# An antibody Fv against an anti-sigma factor antagonist

The target is an anti-sigma factor antagonist from Spirochaetota: MDNINIAKDVRPGCVLLTVTGAVSSYTYGEFESRVHGALKENHVVLDLSGVTAMSSSGLGVLISAYDEGLKYQRRLCILNPSESVRRAIELTGFSEMFTVIKSLDELD

The starting Fv, numbered sequentially along each chain: VH: QITLKESGPTLVKPTQTLTLTCTVSGFSLSSSLGNWIRQPPGKALEWLGVILVGGYKHYNAAFMSRLTITKDNSKNQVVLTMNNMDPVDTATYYCARNADLALFLVIGYWGQGTLVTVSS VL: DIQMTQSPSSLSASVGDRVTITCKASQDIEDWLAWYQQKPGKAPKLLIYDADDRYTGVPDRFSGSGYGTDFTFTISSLQPEDIATYFCQQYFGMSYTFGQGTKLEIK

Modelled complex:
């Protein structure tokens, strides 16, 4: 059974969401709700280092969140993506869309 | 209820520019993707490209040098422009959208298609 | 680009038969595969996504399976209205690619 945990940390200038577990057909709904909700509050940083698997639905959530963030003039950054996430982004051709950082110090 | 309809010329000459318009209804184009796909006679479907909700575009590398996809949300239109047409570009052209928000990468609704013939 | 090889190219079967169509991907695409039905003169219709999930409103006789490179589409009991071309499509790589299709006819 796939499980996901999403911890929220409200920081100066952004909301940090730390995601652990699989983003699958069973869990993407919670992922979607949390990411889109955070974008309504501020810029969002997604720590995806603990993501064990990224489904097509999960990648779709990232893409739709990026596009919707433009409506609010807000950014979506991916912090330290796991190998599963990196491969999904690179193989699908969306690598230039996402701002990927290795640490929070890279944010201005 | 959800419909997409391709319109534009059915005959173009080699080297001319093709412009096709996809007019949509039954949904908001401001929250959907606009895909263009074609099918040459007797061959497999070929994906041409997509325009995302926010206006980002991804094109099939084989066509990107002569392909432009745009959209106008207020007119409910997605437009394909393809330069330097050649007889090998003869095909039925389809516009299409994602299945739904949760299935963003999955093409779910297609237009009926329009046959474009490229010949002198 | 990821090549999708579909077989057979055509198939003839009787009402009530079990029909099986296969697609093979040139590389691992996980379960990022859809199946479509295209009736003559009509737009394609989504049947299966993520290899084995039926889209809303699709009858139970349509199913899919597979993971990685080998995928199967099945009609458990063929109906007269199932005359169509069926094709697979991968969305793992962003030049989406399609199988060449299988033309299904009723004997």
């Amino acid at each position: 059974m796939d499980n996901i945990n999403i911890a929220k940390d409200v920081r100066p200038g952004c909301v940090l969401l730390t995601v652990t577990g699989a983003v699958s057909s069973y869990t993407y709904g919670e992922f979607e709700s949390r990411v889109h909700g955070a974008l309504k509050e501020n810029h969002v940083v997604l720590d995806l280092s603990g993501v064990t698997a990224m489904s097509s639905s999960g990648l779709g959530v990232l893409i739709s969140a990026y596009d919707e963030g433009l409506k609010y003039q807000r950014r979506l950054c991916i912090l330290n993506p796991s190998e599963s996430v990196r491969r999904a982004i690179e193989l699908t051709g969306f690598s230039e869309m996402f701002t990927v950082i290795k640490s929070l110090d890279e944010l201005d | 209820q959800i419909t997409l309809k391709e319109s534009g010329p059915t005959l173009v000459k080699p080297t001319q520019t093709l412009t096709l318009t996809c007019t949509v209804s039954g949904f908001s184009l401001s929250s959907s993707l606009g895909n263009w796909i074609r099918q040459p006679p007797g061959k497999a479907l070929e994906w041409l490209g997509v325009i995302l909700v926010g206006g980002y575009k991804h094109y099939n590398a084989a066509f990107m040098s002569r392909l432009t996809i745009t959209k106008d949300n207020s007119k409910n239109q997605v437009v394909l422009t393809m330069n330097n047409m050649d007889p090998v570009d003869t095909a039925t052209y389809y516009c299409a959208r994602n299945a739904d928000l949760a299935l963003f990468l999955v093409i779910g609704y297609w237009g009926q298609g329009t046959l474009v013939t490229v010949s002198s | 680009d990821i090549q999708m090889t579909q077989s057979p190219s055509s198939l003839s079967a009787s009402v009530g038969d079990r029909v099986t169509i296969t697609c093979k991907a040139s590389q691992d695409i996980e379960d990022w595969l859809a199946w479509y039905q295209q009736k003559p003169g009509k737009a394609p219709k989504l049947l299966i996504y993520d290899a084995d999930d039926r889209y809303t409103g699709v009858p139970d006789r349509f199913s899919g399976s597979g993971y990685g490179t080998d995928f199967t589409f099945t009609i458990s009991s063929l109906q007269p209205e199932d005359i169509a071309t069926y094709f697979c499509q991968q969305y793992f790589g962003m030049s989406y690619t399609f199988g060449q299709g299988t033309k299904l006819e009723i004997k």

All structures and binding effects here are model predictions, and experiments might show otherwise.

## Loops around the target's helices

With heavy p.His58Asn + p.Ala102Leu in place, predicted binding stays level. Heavy Leu102 keeps alanine's contact with target Tyr28 and also reaches Glu32, while heavy Asn58 settles against target Gly93, which histidine only grazed. Heavy Leu105, however, leaves target Ile63. New contacts need not bring a net gain, and the starting design remains the reference.

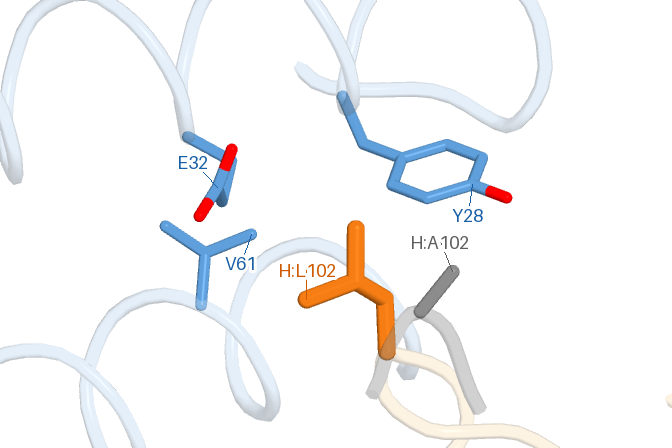
Heavy p.Ala102Leu, with the old side chain gray, the new one orange, and target Tyr28, Glu32 and Val61 blue. Only one of the repeated predictions is pictured each time, with dashes for its possible hydrogen bonds; the text follows the consensus of the predictions, so the two can differ.

Per the model, heavy p.Leu103Ala + light p.Asp52Ser probably leaves recognition of the target intact. Neither position holds a steady contact before or after, which likely explains the tolerance. Neither mutation is kept.

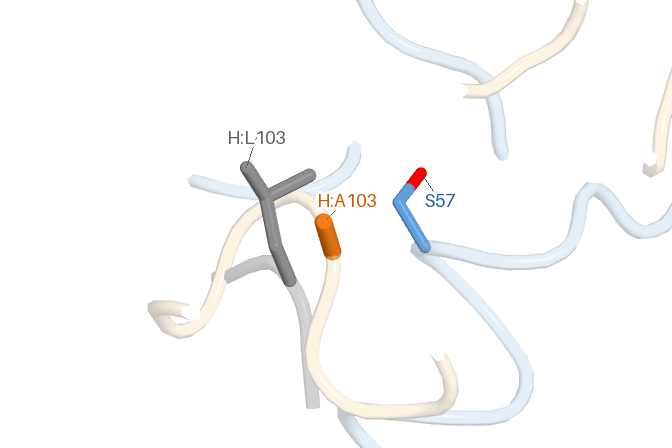
Heavy p.Leu103Ala with target Ser57.

The heavy p.Gly54Asn + light p.Asp50Asn + light p.Gly93Ile variant is predicted to bind far less tightly than the reference. Light Asn50 hydrogen-bonds to target Ser57 as well as Ser56, and light Ile93 rests on target Leu91. But the pose shifts, and the backbone of heavy Val53 loses its hydrogen bond to target Asp67. Replacing two glycines may strain the loops, though no mutation can be singled out.

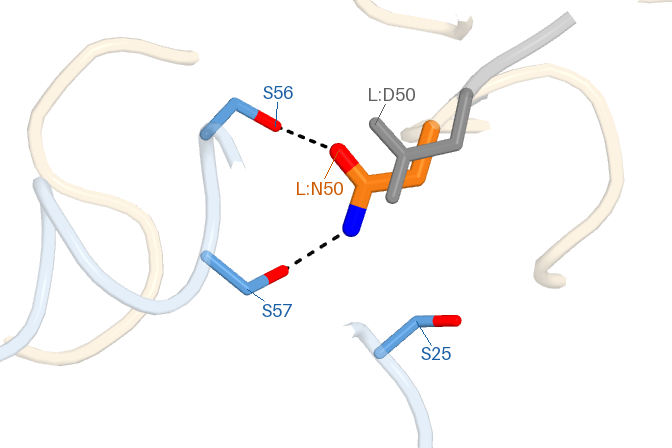
Light p.Asp50Asn with target Ser25, Ser56 and Ser57.

Computed binding under heavy p.Val53Tyr + heavy p.Phe104Asn + light p.Trp32Gln is severely impaired. In the reference, heavy Phe104 covers target Gly60, Ile63 and Ser64, and light Trp32 covers target Ser55, Ser56, Leu59 and Thr92. The variant cannot be placed reliably, plausibly because small polar amides cannot replace these broad rings.

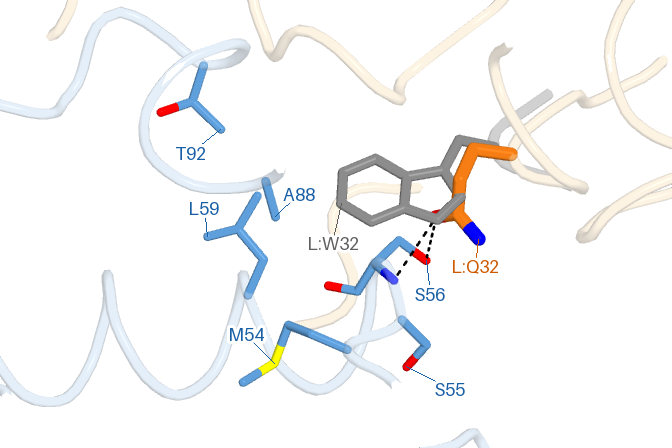
Light p.Trp32Gln with target Ser55, Ser56, Leu59 and Thr92.

## CDR-H2 and CDR-L3

If heavy p.Tyr56Phe + heavy p.His58Asn + light p.Phe92Tyr is engineered into this binder, the target is expected to find it an unchanged partner. Heavy Phe56 adds target Phe94 and Glu96 to tyrosine's contact with Met97, and light Tyr92 hydrogen-bonds to target Arg87. Heavy Asn58 only brushes the target. The contacts do not explain the lack of gain, and the reference stands.

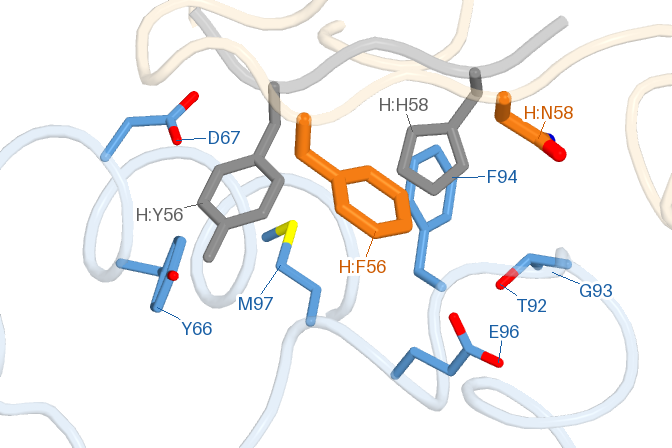
Heavy p.Tyr56Phe + p.His58Asn with target Thr92, Gly93, Phe94, Glu96 and Met97.

Introduce light p.Gly93Ala and what you get is a predicted improvement in binding. Like glycine, the alanine hardly meets the target. Its neighbor, light Met94, trades contact with target Phe94 for a backbone-to-backbone hydrogen bond with target Leu91, and heavy Leu52 now lies against that phenylalanine. Alanine restricts backbone freedom and may steady the loop without the bulk of the isoleucine tried earlier. This variant becomes the reference.

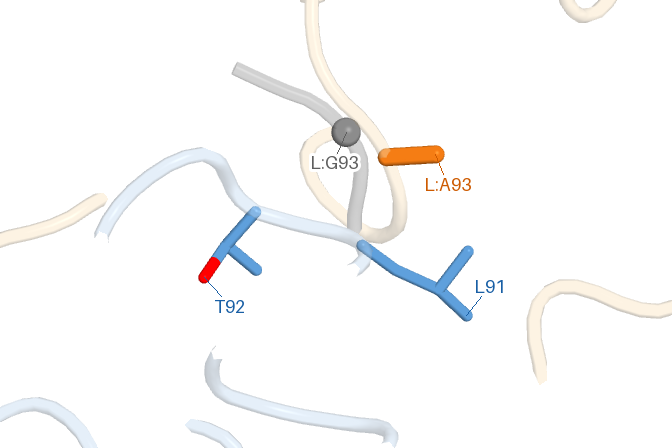
Light p.Gly93Ala with target Leu91 and Thr92.

## CDR-H1, CDR-H3 and CDR-L1

With heavy p.Ser31Phe in place, predicted binding falls. The serine skims target Asp67, whereas phenylalanine leans on target Lys71. This charged patch may suit a small polar group better than a hydrophobic ring, and serine stays.

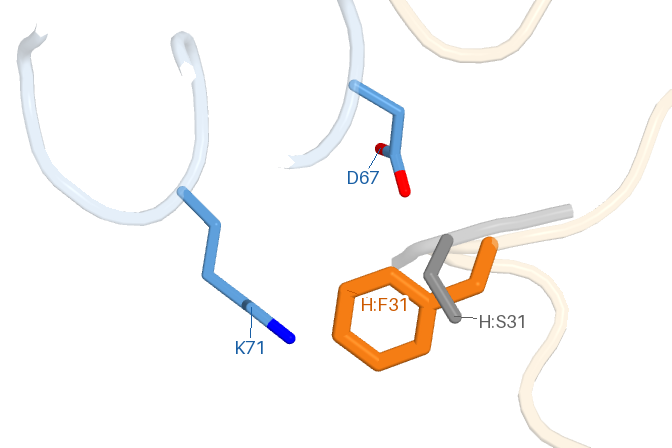
Heavy p.Ser31Phe with target Asp67 and Lys71.

Per the model, heavy p.Leu105Asn greatly impairs recognition of the target. Leucine nestles among target Leu59, Thr92 and Phe94, while asparagine makes only glancing contact with target Ser56 and Leu59. The side chains are similar in size, so polarity is the likely cause: an amide gives up water on burial and gets little back from a largely hydrophobic surface.

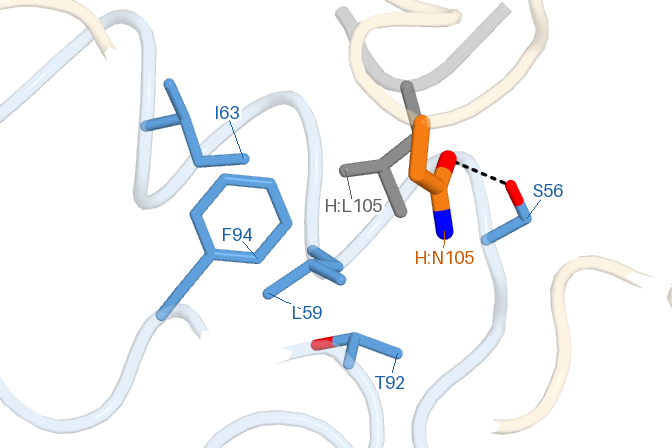
Heavy p.Leu105Asn with target Ser56, Leu59, Thr92 and Phe94.

The light p.Glu30Trp variant is modelled as binding less tightly than the reference. Glutamate forms a salt bridge with target Arg87, and tryptophan instead lies against target Ser84. The added surface apparently does not repay the lost charge pair.

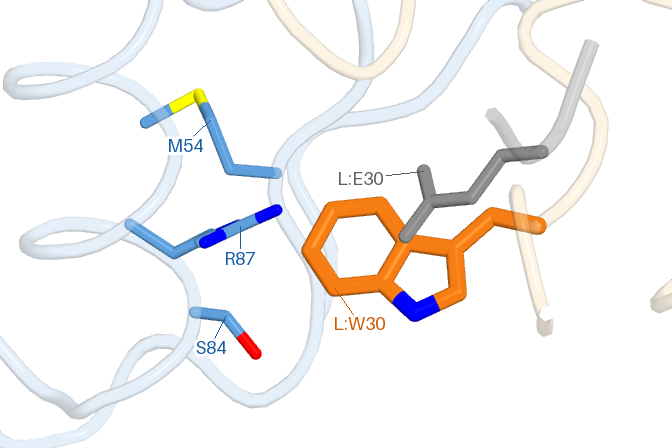
Light p.Glu30Trp with target Met54, Ser84 and Arg87.

Predicted binding under light p.Glu30Arg + p.Phe92Tyr is impaired. Light Arg30 hydrogen-bonds to the backbone of target Met54 and Ser84 but gives up the salt bridge. Light Tyr92 keeps phenylalanine's contact with target Leu91 and loses that with Arg87. Both replacements of light Glu30 thus point to the value of its negative charge, although the tyrosine may contribute here. The reference is unchanged.

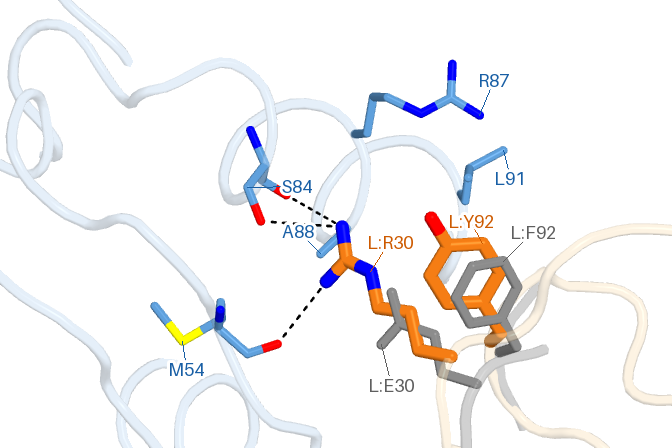
Light p.Glu30Arg + p.Phe92Tyr with target Met54, Ser84, Arg87 and Leu91.

## CDR-H2 between target Asp67 and Met97

If heavy p.Val53Pro + p.His58Asn is engineered into this binder, the target is predicted to find it a tighter partner. Proline keeps valine's contact with target Asp67, the backbone of heavy Gly54 gains a hydrogen bond to that aspartate, and heavy Leu52 reaches target Ile63. Where histidine simply rested on target Gly93, heavy Asn58 also hydrogen-bonds to the backbone of target Thr92 and Gly93.

Proline may fix the loop in a shape that favors these bonds. Asparagine brought no net gain in earlier combinations, so any benefit from it may depend on context. Both mutations pass into the new reference.

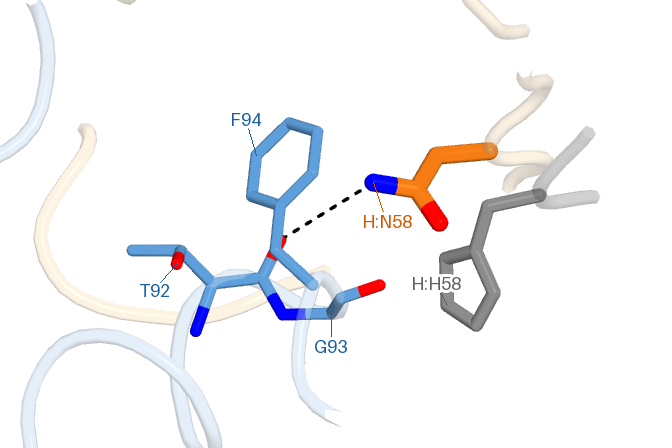
Heavy p.His58Asn with target Thr92, Gly93 and Phe94.

Introduce heavy p.Gly54Asp and what you get is a decline in computed binding. The aspartate touches target Leu70, but glycine's backbone hydrogen bond to target Asp67 gives way to a close approach of negative charges. Repulsion is a likely cause, perhaps along with a disturbed loop shape, since heavy Leu52 and Asn58 also lose contacts. Glycine is retained.

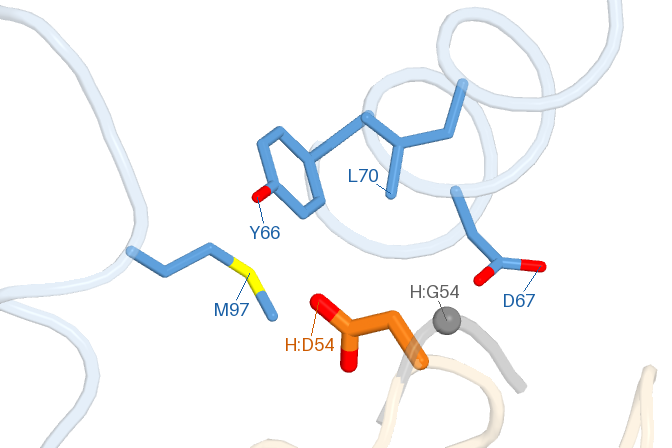
Heavy p.Gly54Asp with target Tyr66, Asp67, Leu70 and Met97.

With heavy p.Tyr56Phe in place, modelled binding stays level. The hydrogen bond to the backbone of target Gly93 disappears with the hydroxyl, while the ring still covers target Phe94 and Met97. The ring therefore seems to do the useful work. The reference keeps its tyrosine.

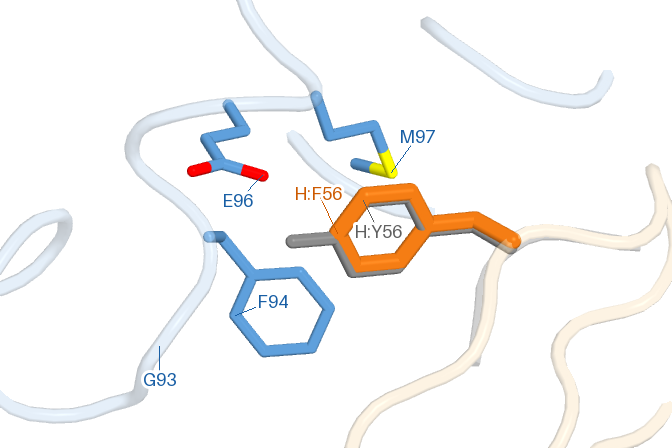
Heavy p.Tyr56Phe with target Gly93, Phe94, Glu96 and Met97.

## Aromatic positions across both chains

Per the model, heavy p.Tyr56His + light p.Phe92Ile sharply impairs recognition of the target. Histidine holds on to target Met97 but loses Phe94 and the bond to Gly93, and heavy Asn58 loses contacts nearby. Light Ile92 still meets target Leu91 and adds a backbone hydrogen bond with Thr92. The smaller, more polar ring at heavy 56 may cover its hydrophobic patch poorly, but removing the light-chain ring could also matter.

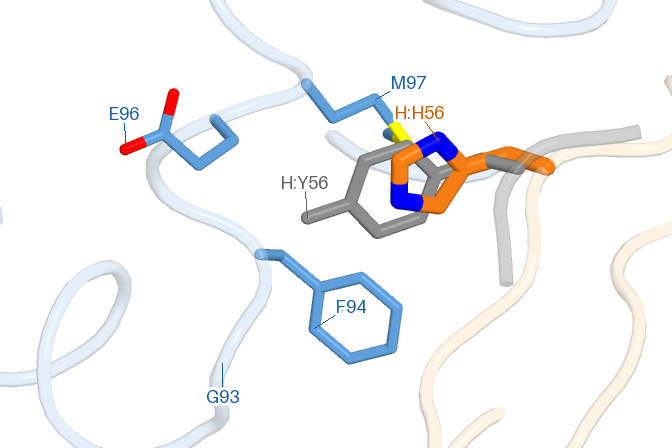
Heavy p.Tyr56His with target Gly93, Phe94, Glu96 and Met97.

The light p.Trp32His variant is predicted to bind far less tightly than the reference. Tryptophan spans target Ser55, Ser56 and Leu59, and with histidine the model finds no dependable arrangement of the complex. The earlier glutamine came with other mutations, but this variant isolates the position. A smaller aromatic ring appears unable to stand in for the broad indole.

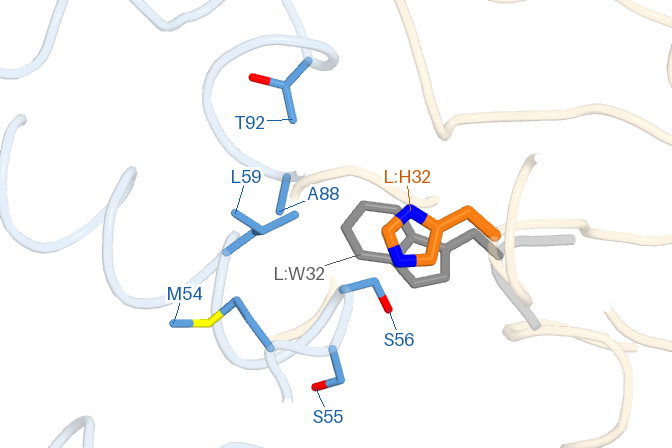
Light p.Trp32His with target Ser55, Ser56 and Leu59.

Computed binding under heavy p.Asn58His + heavy p.Leu105His + light p.Tyr96Phe is severely impaired. Heavy His58 loses asparagine's hydrogen bonds to the target backbone, and light Phe96 loses tyrosine's bond to the backbone of target Thr92. Heavy His105 only grazes target Phe94, where leucine sat firmly. This fits the earlier cost of polarity at heavy 105, though the effects cannot be separated, and the variant is dropped.

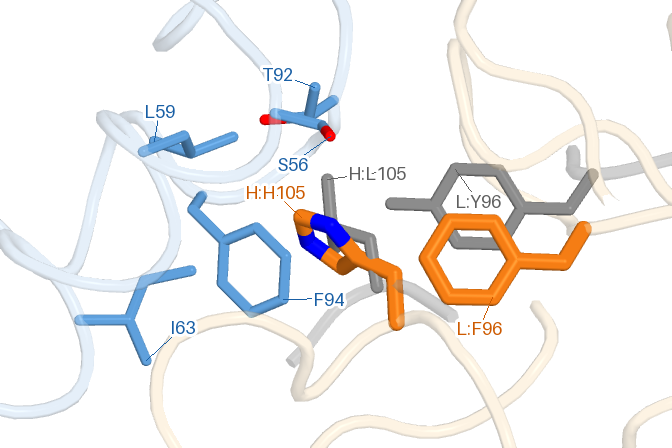
Heavy p.Leu105His + light p.Tyr96Phe with target Ser56, Leu59, Thr92 and Phe94.

If heavy p.Tyr56Phe + light p.Met94Ser + light p.Tyr96Phe is engineered into this binder, the target is expected to find it a tighter partner. Heavy Phe56 spreads over target Phe94, Glu96 and Met97. Light Ser94 keeps the backbone bond with target Leu91 but gives up methionine's contact with target Thr92, against which light Phe96 now packs instead of hydrogen-bonding. The gain comes despite the loss of the light Glu30 salt bridge and the bond from heavy Asn58 to target Gly93.

Heavy p.Tyr56Phe was neutral alone, so the light-chain mutations or the combination are probably responsible. Perhaps the smaller serine makes room for the nearby ring. All three are kept.

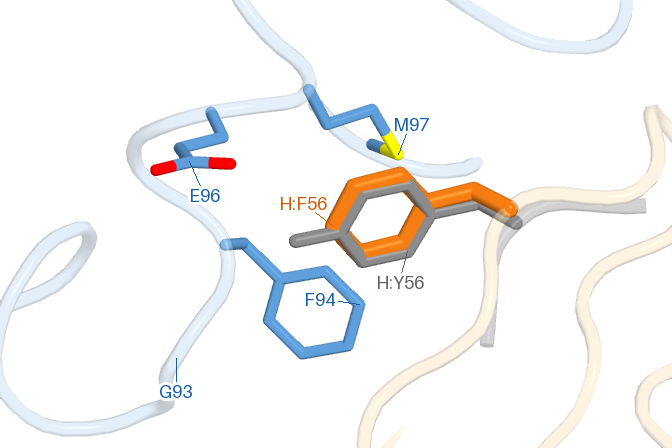
Heavy p.Tyr56Phe with target Gly93, Phe94, Glu96 and Met97.

## The whole interface

The best design carries heavy p.Val53Pro + p.Tyr56Phe + p.His58Asn and light p.Gly93Ala + p.Met94Ser + p.Tyr96Phe. Its interface is modelled with confidence, and it is predicted to bind far better than the start.

Its sequence: VH: QITLKESGPTLVKPTQTLTLTCTVSGFSLSSSLGNWIRQPPGKALEWLGVILPGGFKNYNAAFMSRLTITKDNSKNQVVLTMNNMDPVDTATYYCARNADLALFLVIGYWGQGTLVTVSS VL: DIQMTQSPSSLSASVGDRVTITCKASQDIEDWLAWYQQKPGKAPKLLIYDADDRYTGVPDRFSGSGYGTDFTFTISSLQPEDIATYFCQQYFASSFTFGQGTKLEIK

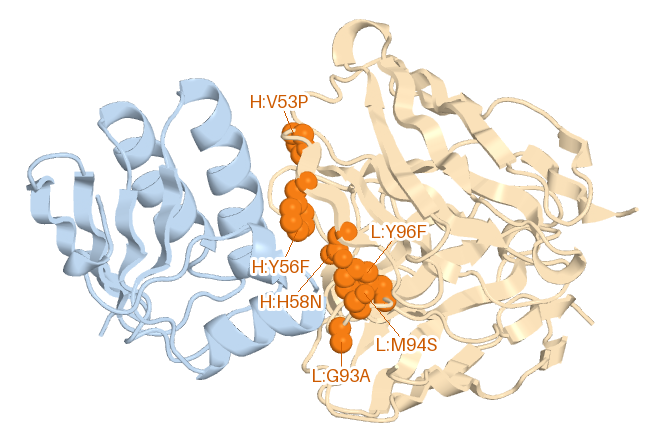
The final complex, with the target pale blue, the binder pale orange and side chains that differ from the start as orange spheres.

The predictions favor large hydrophobic side chains over the target's helices: tryptophan at light 32 against target Ser56 and Leu59, leucine at heavy 105 against target Leu59 and Phe94, and phenylalanine or tyrosine at heavy 56 against target Phe94 and Met97. Heavy Leu52 and Phe104 and light Phe92 and Phe96 complete this surface, though none is tested alone.

They also favor compact residues that support backbone hydrogen bonds: heavy Pro53 and Gly54 beside target Asp67, heavy Asn58 beside target Thr92, and light Ala93 and Ser94 beside target Leu91. At the rim, they prefer serine at heavy 31 and glutamate at light 30, even though the final design lacks the salt bridge. They disfavor a polar side chain at heavy 105, a smaller one at light 32, negative charge next to target Asp67, and bulky rings at those rim positions.